# Changing a minibinder against bacterial bis(5'-nucleosyl)-tetraphosphatase

The target was bacterial bis(5'-nucleosyl)-tetraphosphatase [asymmetrical].

Target sequence: MRKLKSCGVIVMRLQPQMSFLLLRYPERYDLPKGHLESGEDDLTCALRELYEETGIQANDIDIDPDFRFTDIYKTRYKRFPGEKIEKTLVIFLGLLKEDVKVKLDGHISYQWVEWNPPHNIQERTINPLLDHLQRYLSQK

Starting binder sequence: MMTGSEVVRELQRSPVFPSRPPDISEAEARAELERKKERLDRLAREDLLPPAAVALIRRALEIRAARLGGWDF

Modelled complex:
């Protein structure tokens, strides 16, 4: 079974209220993320995809080295018809240092969602990520 | 009097917390981080910020302090 990995960041900001960045695609929500490239470690991948999708640079955000959400699930890709893919998702936690305007592709909508757990946004895998983050912040 | 939002914004200001060496001395940067930590602790005791926000800001201050020391993690 083919294995693919995507790495991304849950981007938190505190102003005007504590919230996280949620991307809106025609049929789903997602976070800034993308597939791991050859020779790339997970954090490098996550930061590259963050910059490509939002314009957020490494100097704009504090990445917490102690937070890592991982989910593994089976899915299908149009690129590999008839094939089940084992997908690993890795999400890091980042806090914006100051108000940074995101610069998204004009075909992607986004919103800042107020932090008010529990959240019921999307089972794959937004809800489990937010539950994990809630537990992490409660212990810190 | 500053609002809670204004205080949070001040706590996050990047001139003290760059990813590269700051324009001020290491000692001055550490002192500024300590002052911010003390202010955050006060806001938390007075219930002026949600606990989750306090946790997130505390992590950011800890990460920045570690970077000033050149700590190997």
């Amino acid at each position: 079974m083919r294995k693919l990995k995507s790495c991304g960041v849950i981007v938190m900001r505190l102003q005007p209220q504590m919230s996280f960045l949620l991307l809106r695609y025609p049929e789903r929500y997602d976070l800034p993320k993308g597939h791991l490239e050859s020779g790339e470690d997970d954090l490098t991948c996550a930061l590259r995809e963050l910059y490509e999708e939002t314009g957020i640079q490494a100097n704009d955000i504090d990445i917490d080295p102690d937070f890592r959400f991982t989910d593994i699930y089976k899915t299908r890709y149009k690129r590999f018809p008839g094939e089940k893919i084992e997908k690993t998702l890795v999400i890091f936690l980042g806090l914006l240092k100051e108000d940074v305007k995101v610069k998204l592709d004009g075909h992607i909508s986004y919103q800042w969602v107020e932090w008010n757990p529990p959240h019921n946004i999307q089972e794959r895998t937004i809800n489990p990520l937010l539950d994990h983050l809630q537990r992490y912040l409660s212990q810190k | 009097m500053m609002t809670g939002s204004e205080v949070v914004r001040e706590l996050q200001r990047s001139p003290v917390f760059p990813s590269r060496p700051p324009d001020i001395s290491e000692a001055e940067a550490r002192a500024e981080l300590e002052r911010k930590k003390e202010r955050l602790d006060r806001l938390a005791r007075e219930d002026l910020l949600p606990p989750a926000a306090v946790a997130l800001i505390r992590r950011a201050l800890e990460i920045r302090a570690a970077r000033l020391g050149g700590w190997d993690f």

All structures and outcomes here were computed predictions, and none was tested by experiment.

## Q12R/R13Q/A60R/I63R

With Q12R/R13Q/A60R/I63R in place, the target was predicted to be engaged far worse than by the starting design, which was kept. Binder Q12, on helix 1, had touched target L14 and hydrogen-bonded to the backbone of target L96. On helix 3, binder A60 had grazed target D62 and L95, and binder I63 had rested against target D64 and P65. The mutant could not be placed reliably, so no single change could be blamed.

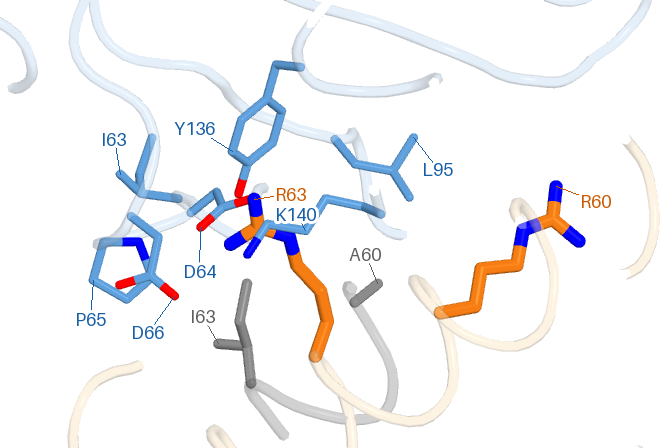
A60R/I63R laid onto the earlier pose, with old side chains in gray, new ones in orange and target residues, including D64, P65 and L95, in blue. Throughout, dashed lines are the polar contacts of just the one model drawn; the discussion ignores those that don't recur across predictions.

## F17I/A52L/A53I/I63M

F17I/A52L/A53I/I63M was expected to weaken binding greatly and was dropped. Binder A52 had sat against target M18, with binder A53 just reaching target L14 and M18, while binder F17 had no consistent partner. Larger side chains may have crowded this end of helix 3, or methionine may have fitted poorly beside target P65. Without a dependable pose, both ideas remained guesses.

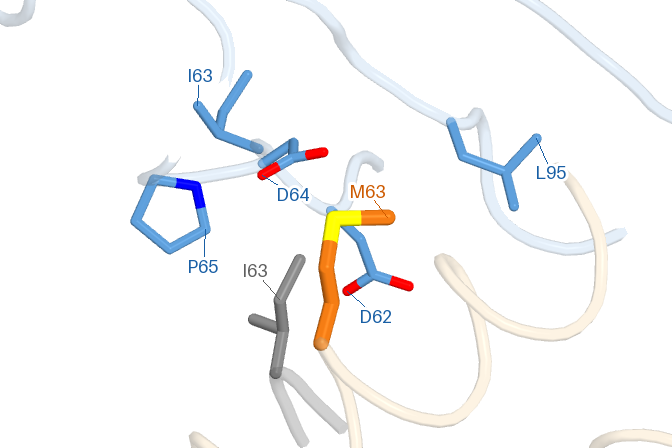
I63M near target D62, D64 and P65.

## Q12R/A55L/A60S/I63F

Within the binder, Q12R/A55L/A60S/I63F sharply decreased predicted affinity, so the starting design stayed. Binder A55 had lain against target L137 and K140, and the other three positions had faced target L14, L95 and P65, among others. Several parts of the interface thus changed at once, and no trustworthy arrangement emerged to show which had suffered.

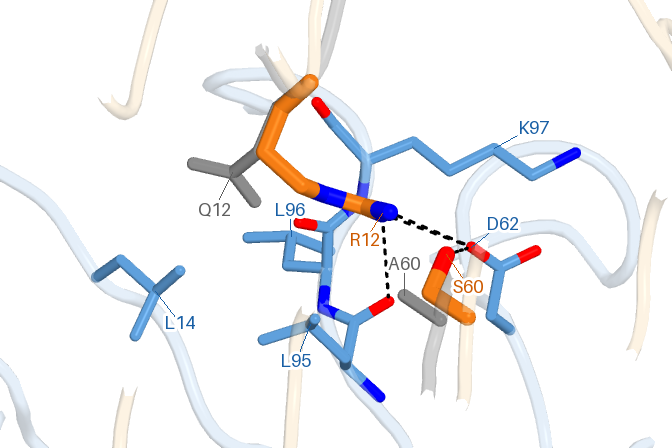
Q12R/A60S near target L14, D62, L95 and L96.

## R9A/R13M

In the R9A/R13M mutant, the binder's modelled hold on the target was essentially unchanged, and the changes were not kept. Binder R9 had only brushed target Q15, and binder R13 had lacked a steady contact. Both replacements just reached target E98. These two arginines on helix 1 therefore appeared to contribute little.

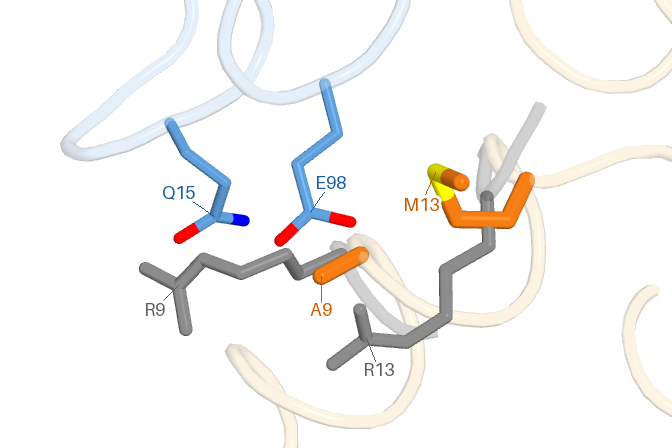
R9A/R13M with target Q15 and E98.

## G4A/A55F/A60D

With G4A/A55F/A60D in place, the target was predicted to be engaged better, and this mutant became the best design so far. Binder position 4 stayed out of contact. Where binder A55 had met target L137 and K140, F55 spread across target Y136, L137 and Q139, plausibly burying more nonpolar surface.

Binder D60 pressed against target L95 and D62, bringing two negative charges close together. Binder R67, however, gained a salt bridge to target D62, which may have offset the repulsion. The credit belonged to the three changes together.

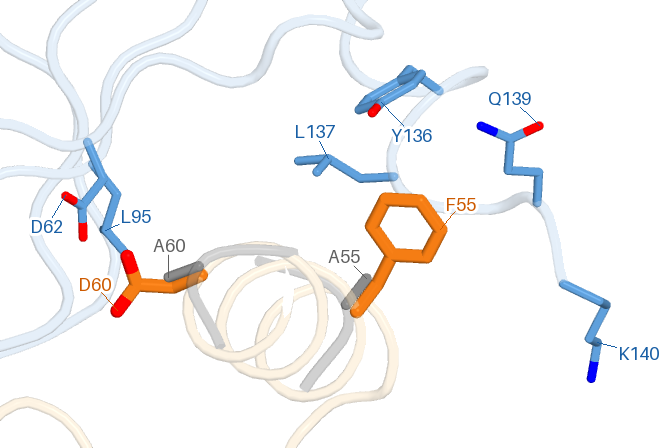
A55F/A60D with target D62, L95, Y136, L137 and Q139.

## Q12R/F55A/D60R

Q12R/F55A/D60R was expected to weaken binding severely and was set aside. It removed the ring lying on target Y136 and L137, reversed the charge beside target D62 and L95, and replaced the glutamine bonded to the backbone of target L96. Lost aromatic packing was one plausible cost, although the mutant's position was too uncertain to reveal new contacts.

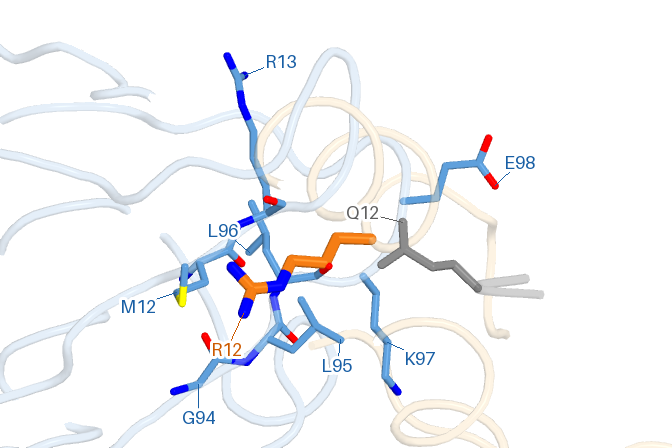
Q12R laid onto the earlier pose, near target L95, L96, K97 and E98.

## Q12R/L33M/D60S/I63F

Within the binder, Q12R/L33M/D60S/I63F decreased predicted affinity and was not carried forward. Binder R12 traded the glutamine's packing on target L14 for target L95, bonded to the backbone of target L95 and L96, and formed a salt bridge with target D62. Binder S60 hydrogen-bonded to target D62 but left target L95, and binder R64 replaced R67 as a partner of that same aspartate.

Binder F63 touched only target P65, losing the isoleucine's contact with target D64, and binder M33 stayed away from the interface. The new polar bonds may have failed to repay the lost packing.

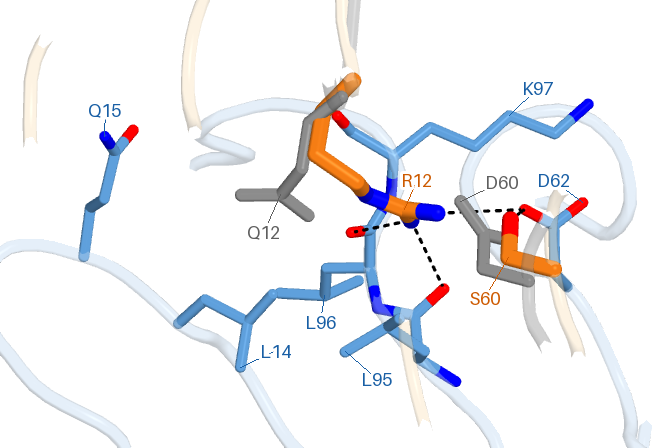
Q12R/D60S with target L14, D62, L95 and L96.

## P51F/F55N/D60Y/R67K

In the P51F/F55N/D60Y/R67K mutant, the binder's computed hold was much weaker, and the best design so far stood. Binder F51 found a new contact with target S138, Y60 lay against target L95, and K67 preserved the salt bridge to target D62.

Binder N55 still touched target L137 and bonded to the backbone of target L137 and Q139, but no longer covered target Y136. A polar group must shed water to make such bonds, which may have made asparagine a poor exchange for the ring, though it was not tested alone.

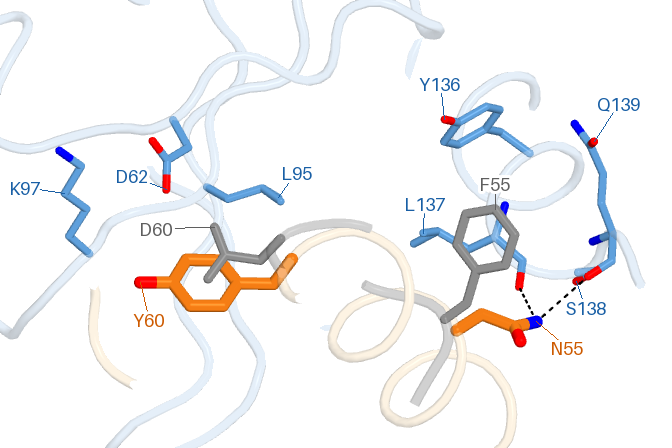
F55N/D60Y with target L95, Y136, L137 and Q139.

## Q12R/I63F

With Q12R/I63F in place, predicted engagement of the target improved, giving a new best design so far. Binder R12 kept the contact with target L14 and hydrogen-bonded to target Q15 and the K97 backbone instead of the L96 backbone. Binder F63 lay across target D62, I63 and P65, where isoleucine had met target D64 and P65. Binder L56 also gained target L14 and M18.

This mutant differed from Q12R/L33M/D60S/I63F only in retaining binder L33 and D60. Since position 33 made no steady contact, D60S was the likelier cause of that earlier decline.

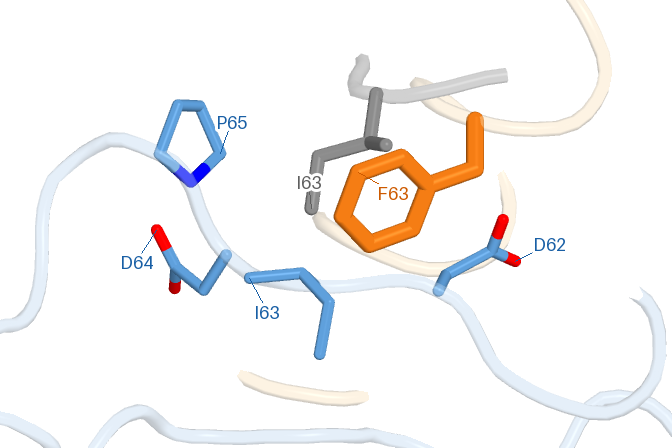
I63F with target D62, I63, D64 and P65.

## V8E/R59H

V8E/R59H was expected to weaken binding drastically and was discarded. Binder V8 had nestled against target L14 and Q15, while binder R59 had formed salt bridges with target D64 and D66 and a hydrogen bond with target Y136. No reliable complex emerged. Glutamate probably suited the leucine surface poorly, and histidine, shorter than arginine and mostly neutral, was unlikely to sustain both bridges.

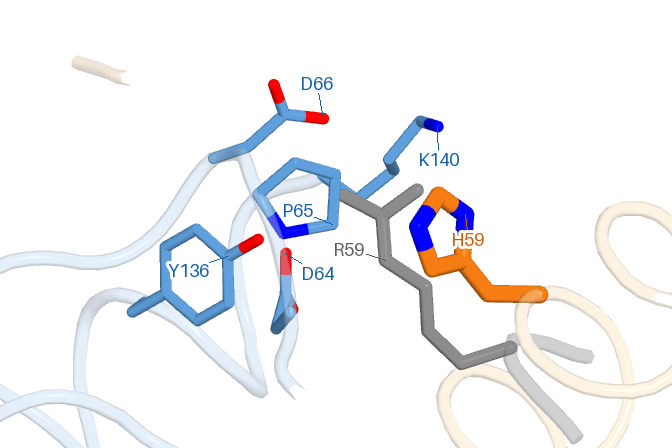
R59H near target D64, D66 and Y136.

## R12E/S19K/A52I

Within the binder, R12E/S19K/A52I greatly decreased modelled affinity and was rejected. Binder R12 had donated hydrogen bonds to target Q15 and the K97 backbone, something a charged glutamate could not do. Binder A52 had fitted against target M18 and L137, where branched isoleucine may have been too bulky, and binder S19 had merely skimmed target K97 and E98. The uncertain pose left the cause open.

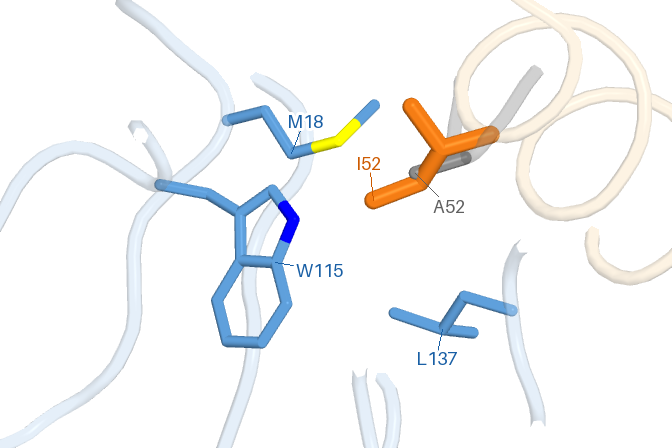
A52I near target M18, W115 and L137.

## P18G/S19Q/F63R

In the P18G/S19Q/F63R mutant, the binder's predicted hold was weaker, so nothing was retained. Binder P18 had leaned on target K97 and E98, but neither G18 nor Q19 kept a contact. Binder R63 still touched target P65 and formed salt bridges with target D64 and D66, giving up the ring's contacts with target D62 and I63.

The pose shifted, and binder L56 lost target M12. Adding complementary charge apparently did not compensate for these disturbances.

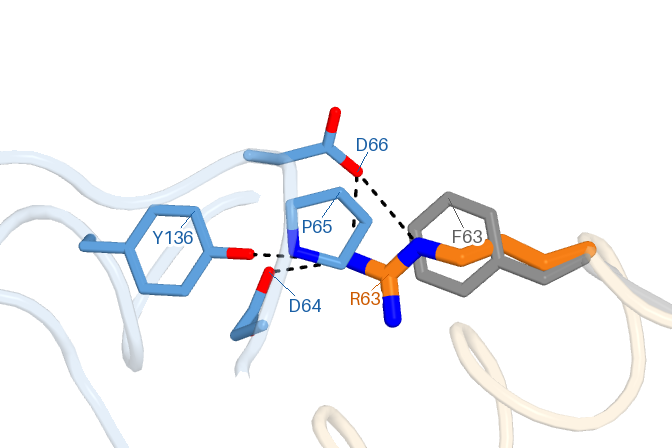
F63R with target D64, P65 and D66, the old binder laid onto the new pose.

## S5M/F55L/L56V

With S5M/F55L/L56V in place, the target was predicted to be engaged far worse than by the best design so far, which remained. Binder S5 had bonded to the backbone of target P16, F55 had covered target Y136, L137 and Q139, and L56 had reached target M12, L14, M18 and L137. The mutant had no dependable placement. Removing the hydroxyl and shrinking two neighboring hydrophobic side chains could each have contributed.

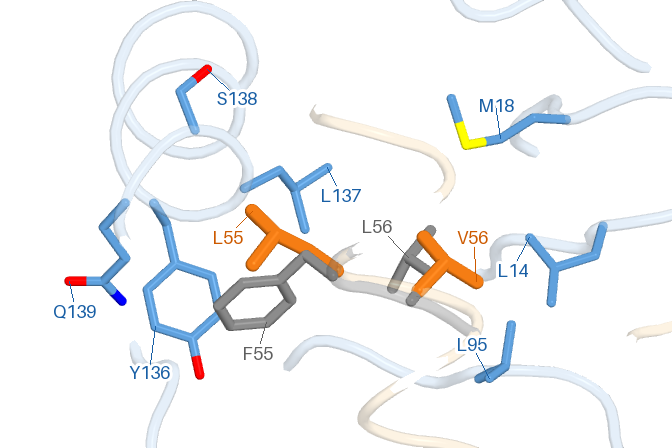
F55L/L56V laid onto the earlier pose, near target L14, M18, Y136 and L137.

## L56M/F63V

L56M/F63V was expected to weaken binding greatly and was not adopted. Binder M56 exchanged target L14 for L93 and L95 while keeping target M12, M18 and L137. Binder V63 reached only target P65, and binder R59 lost its hydrogen bond to target Y136. The loss of the broad ring or the greater flexibility of methionine may have outweighed the new packing.

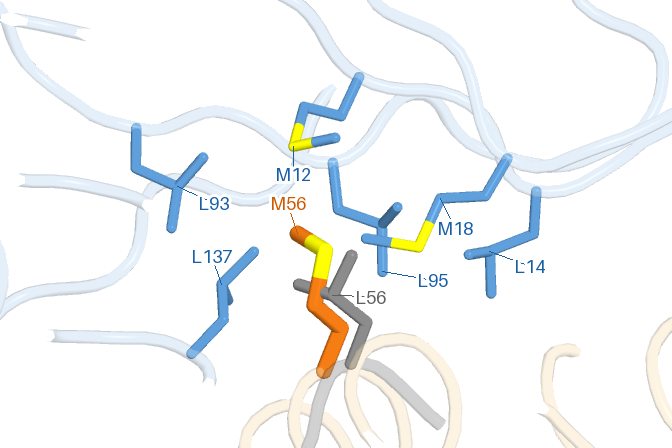
L56M among target M12, L14, M18, L93, L95 and L137.

## R9M/R59G

Within the binder, R9M/R59G sharply decreased computed affinity and was dropped. No credible pose was found. Binder R9 had hardly reached target Q15 and had been replaced earlier at no evident cost, so suspicion fell on R59G. Glycine removed the side chain linking target D64, D66 and Y136, and may also have loosened helix 3.

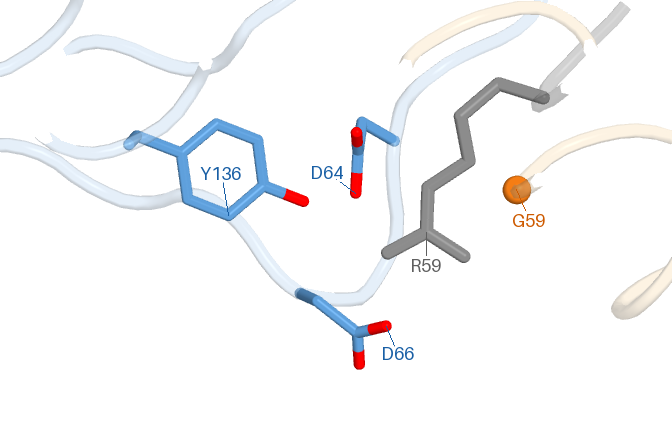
R59G near target D64, D66 and Y136.

## P15S/K36L/E38R/L48G

In the P15S/K36L/E38R/L48G mutant, the binder's modelled hold was stronger, making it the best design so far. Binder positions 15 and 48 lay in loops and positions 36 and 38 in helix 2, and none contacted the target steadily before or after.

Elsewhere, binder F73 settled on target P65, binder D60 was no longer close to the like charge of target D62, and binder R12 lost its bond to target Q15. An indirect effect on the binder's shape was possible, but the contacts did not explain how these changes helped.

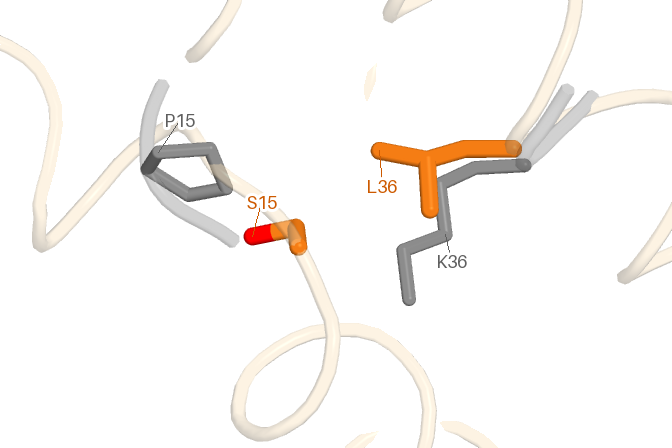
P15S/K36L with the old binder laid onto the new pose and no target residue near enough to draw.

## P21D/R42E/D60S

With P21D/R42E/D60S in place, predicted engagement was far worse, and the changes were abandoned. Binder positions 21 and 42 remained off the interface. Binder D60 had rested on target L14 and L95, whereas S60 hydrogen-bonded to target D62. Binder L56 also lost target L14, and binder S5 lost hydrogen bonds to target Q15 and P16. Serine again coincided with lost packing on target L95, although the two added negative charges could also have mattered.

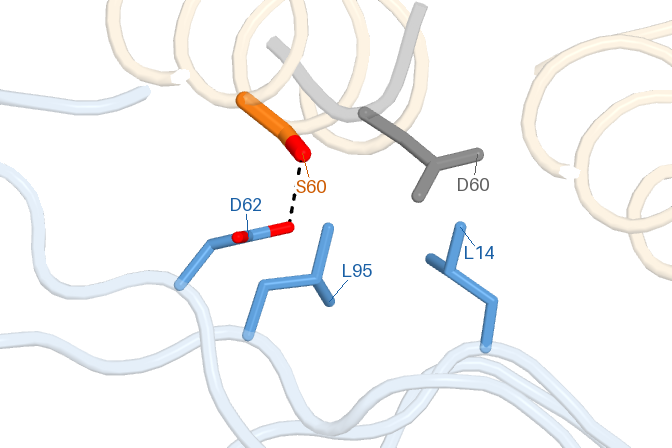
D60S with target L14, D62 and L95.

## V16A/P18L

V16A/P18L was expected to leave binding about as it was, and was not kept. In this background, neither binder loop position had a lasting target contact before or after. Binder R12 regained its bond to target Q15 while binder F73 left target P65, suggesting that these contacts were minor or offset each other.

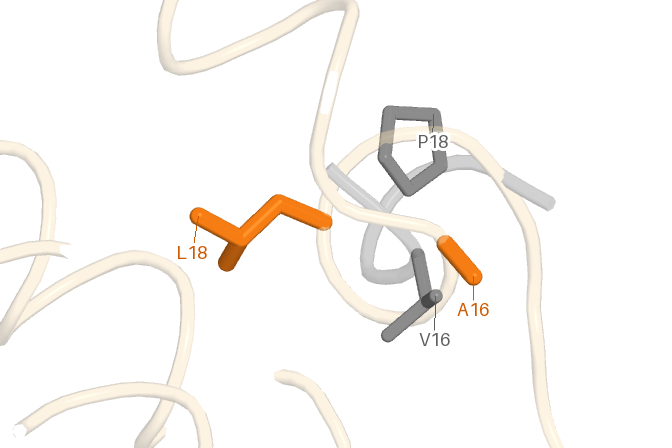
V16A/P18L, with no target residue near enough to draw.

## The final design

The overall best design carried G4A/Q12R/P15S/K36L/E38R/L48G/A55F/A60D/I63F. It was predicted to bind far better than the start, with a confidently modelled interface.

Final binder sequence: MMTASEVVRELRRSSVFPSRPPDISEAEARAELERLKRRLDRLAREDGLPPAAVFLIRRDLEFRAARLGGWDF

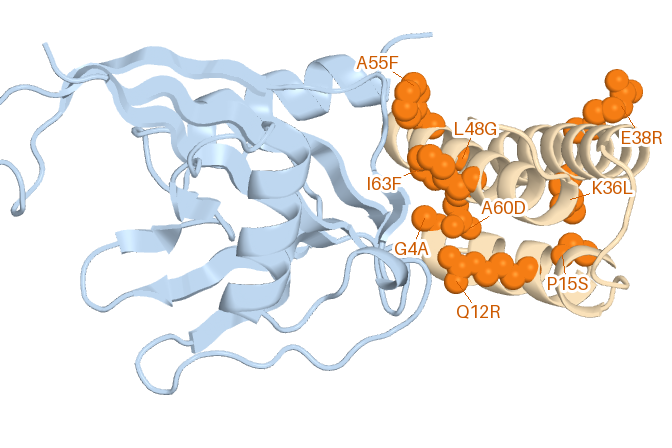
The whole final complex, with the target in pale blue, the binder in pale orange and side chains differing from the start as orange spheres.

## What this target wanted from a binder

The predictions favored an interface carried mainly by helix 3. Binder L56 supplied a hydrophobic side chain for target M12, L14, M18 and L95, supported by binder I57 and V8 on target L14. Aromatic rings flanked this center, with binder F55 on target Y136 and L137 and binder F63 along target D62 to P65. Aspartate was favored at binder position 60, where it lay against target L14 and L95.

Around this packing, the predictions favored arginine at binder position 59 to join target D64, D66 and Y136. Binder R64 and R67 paired with target E98 and D62, respectively, and the small polar binder S5 bonded to target Q15 and P16. Binder R12 arrived with an improvement, but its partners varied and its own contribution was unclear.

The predictions disfavored mutants that replaced binder L56 or R59, enlarged A52, removed either ring, or put serine, arginine or tyrosine at position 60, although each of these changes came with others. They also repeatedly disfavored giving up packing at binder positions 55, 60 and 63 in exchange for extra hydrogen bonds or salt bridges.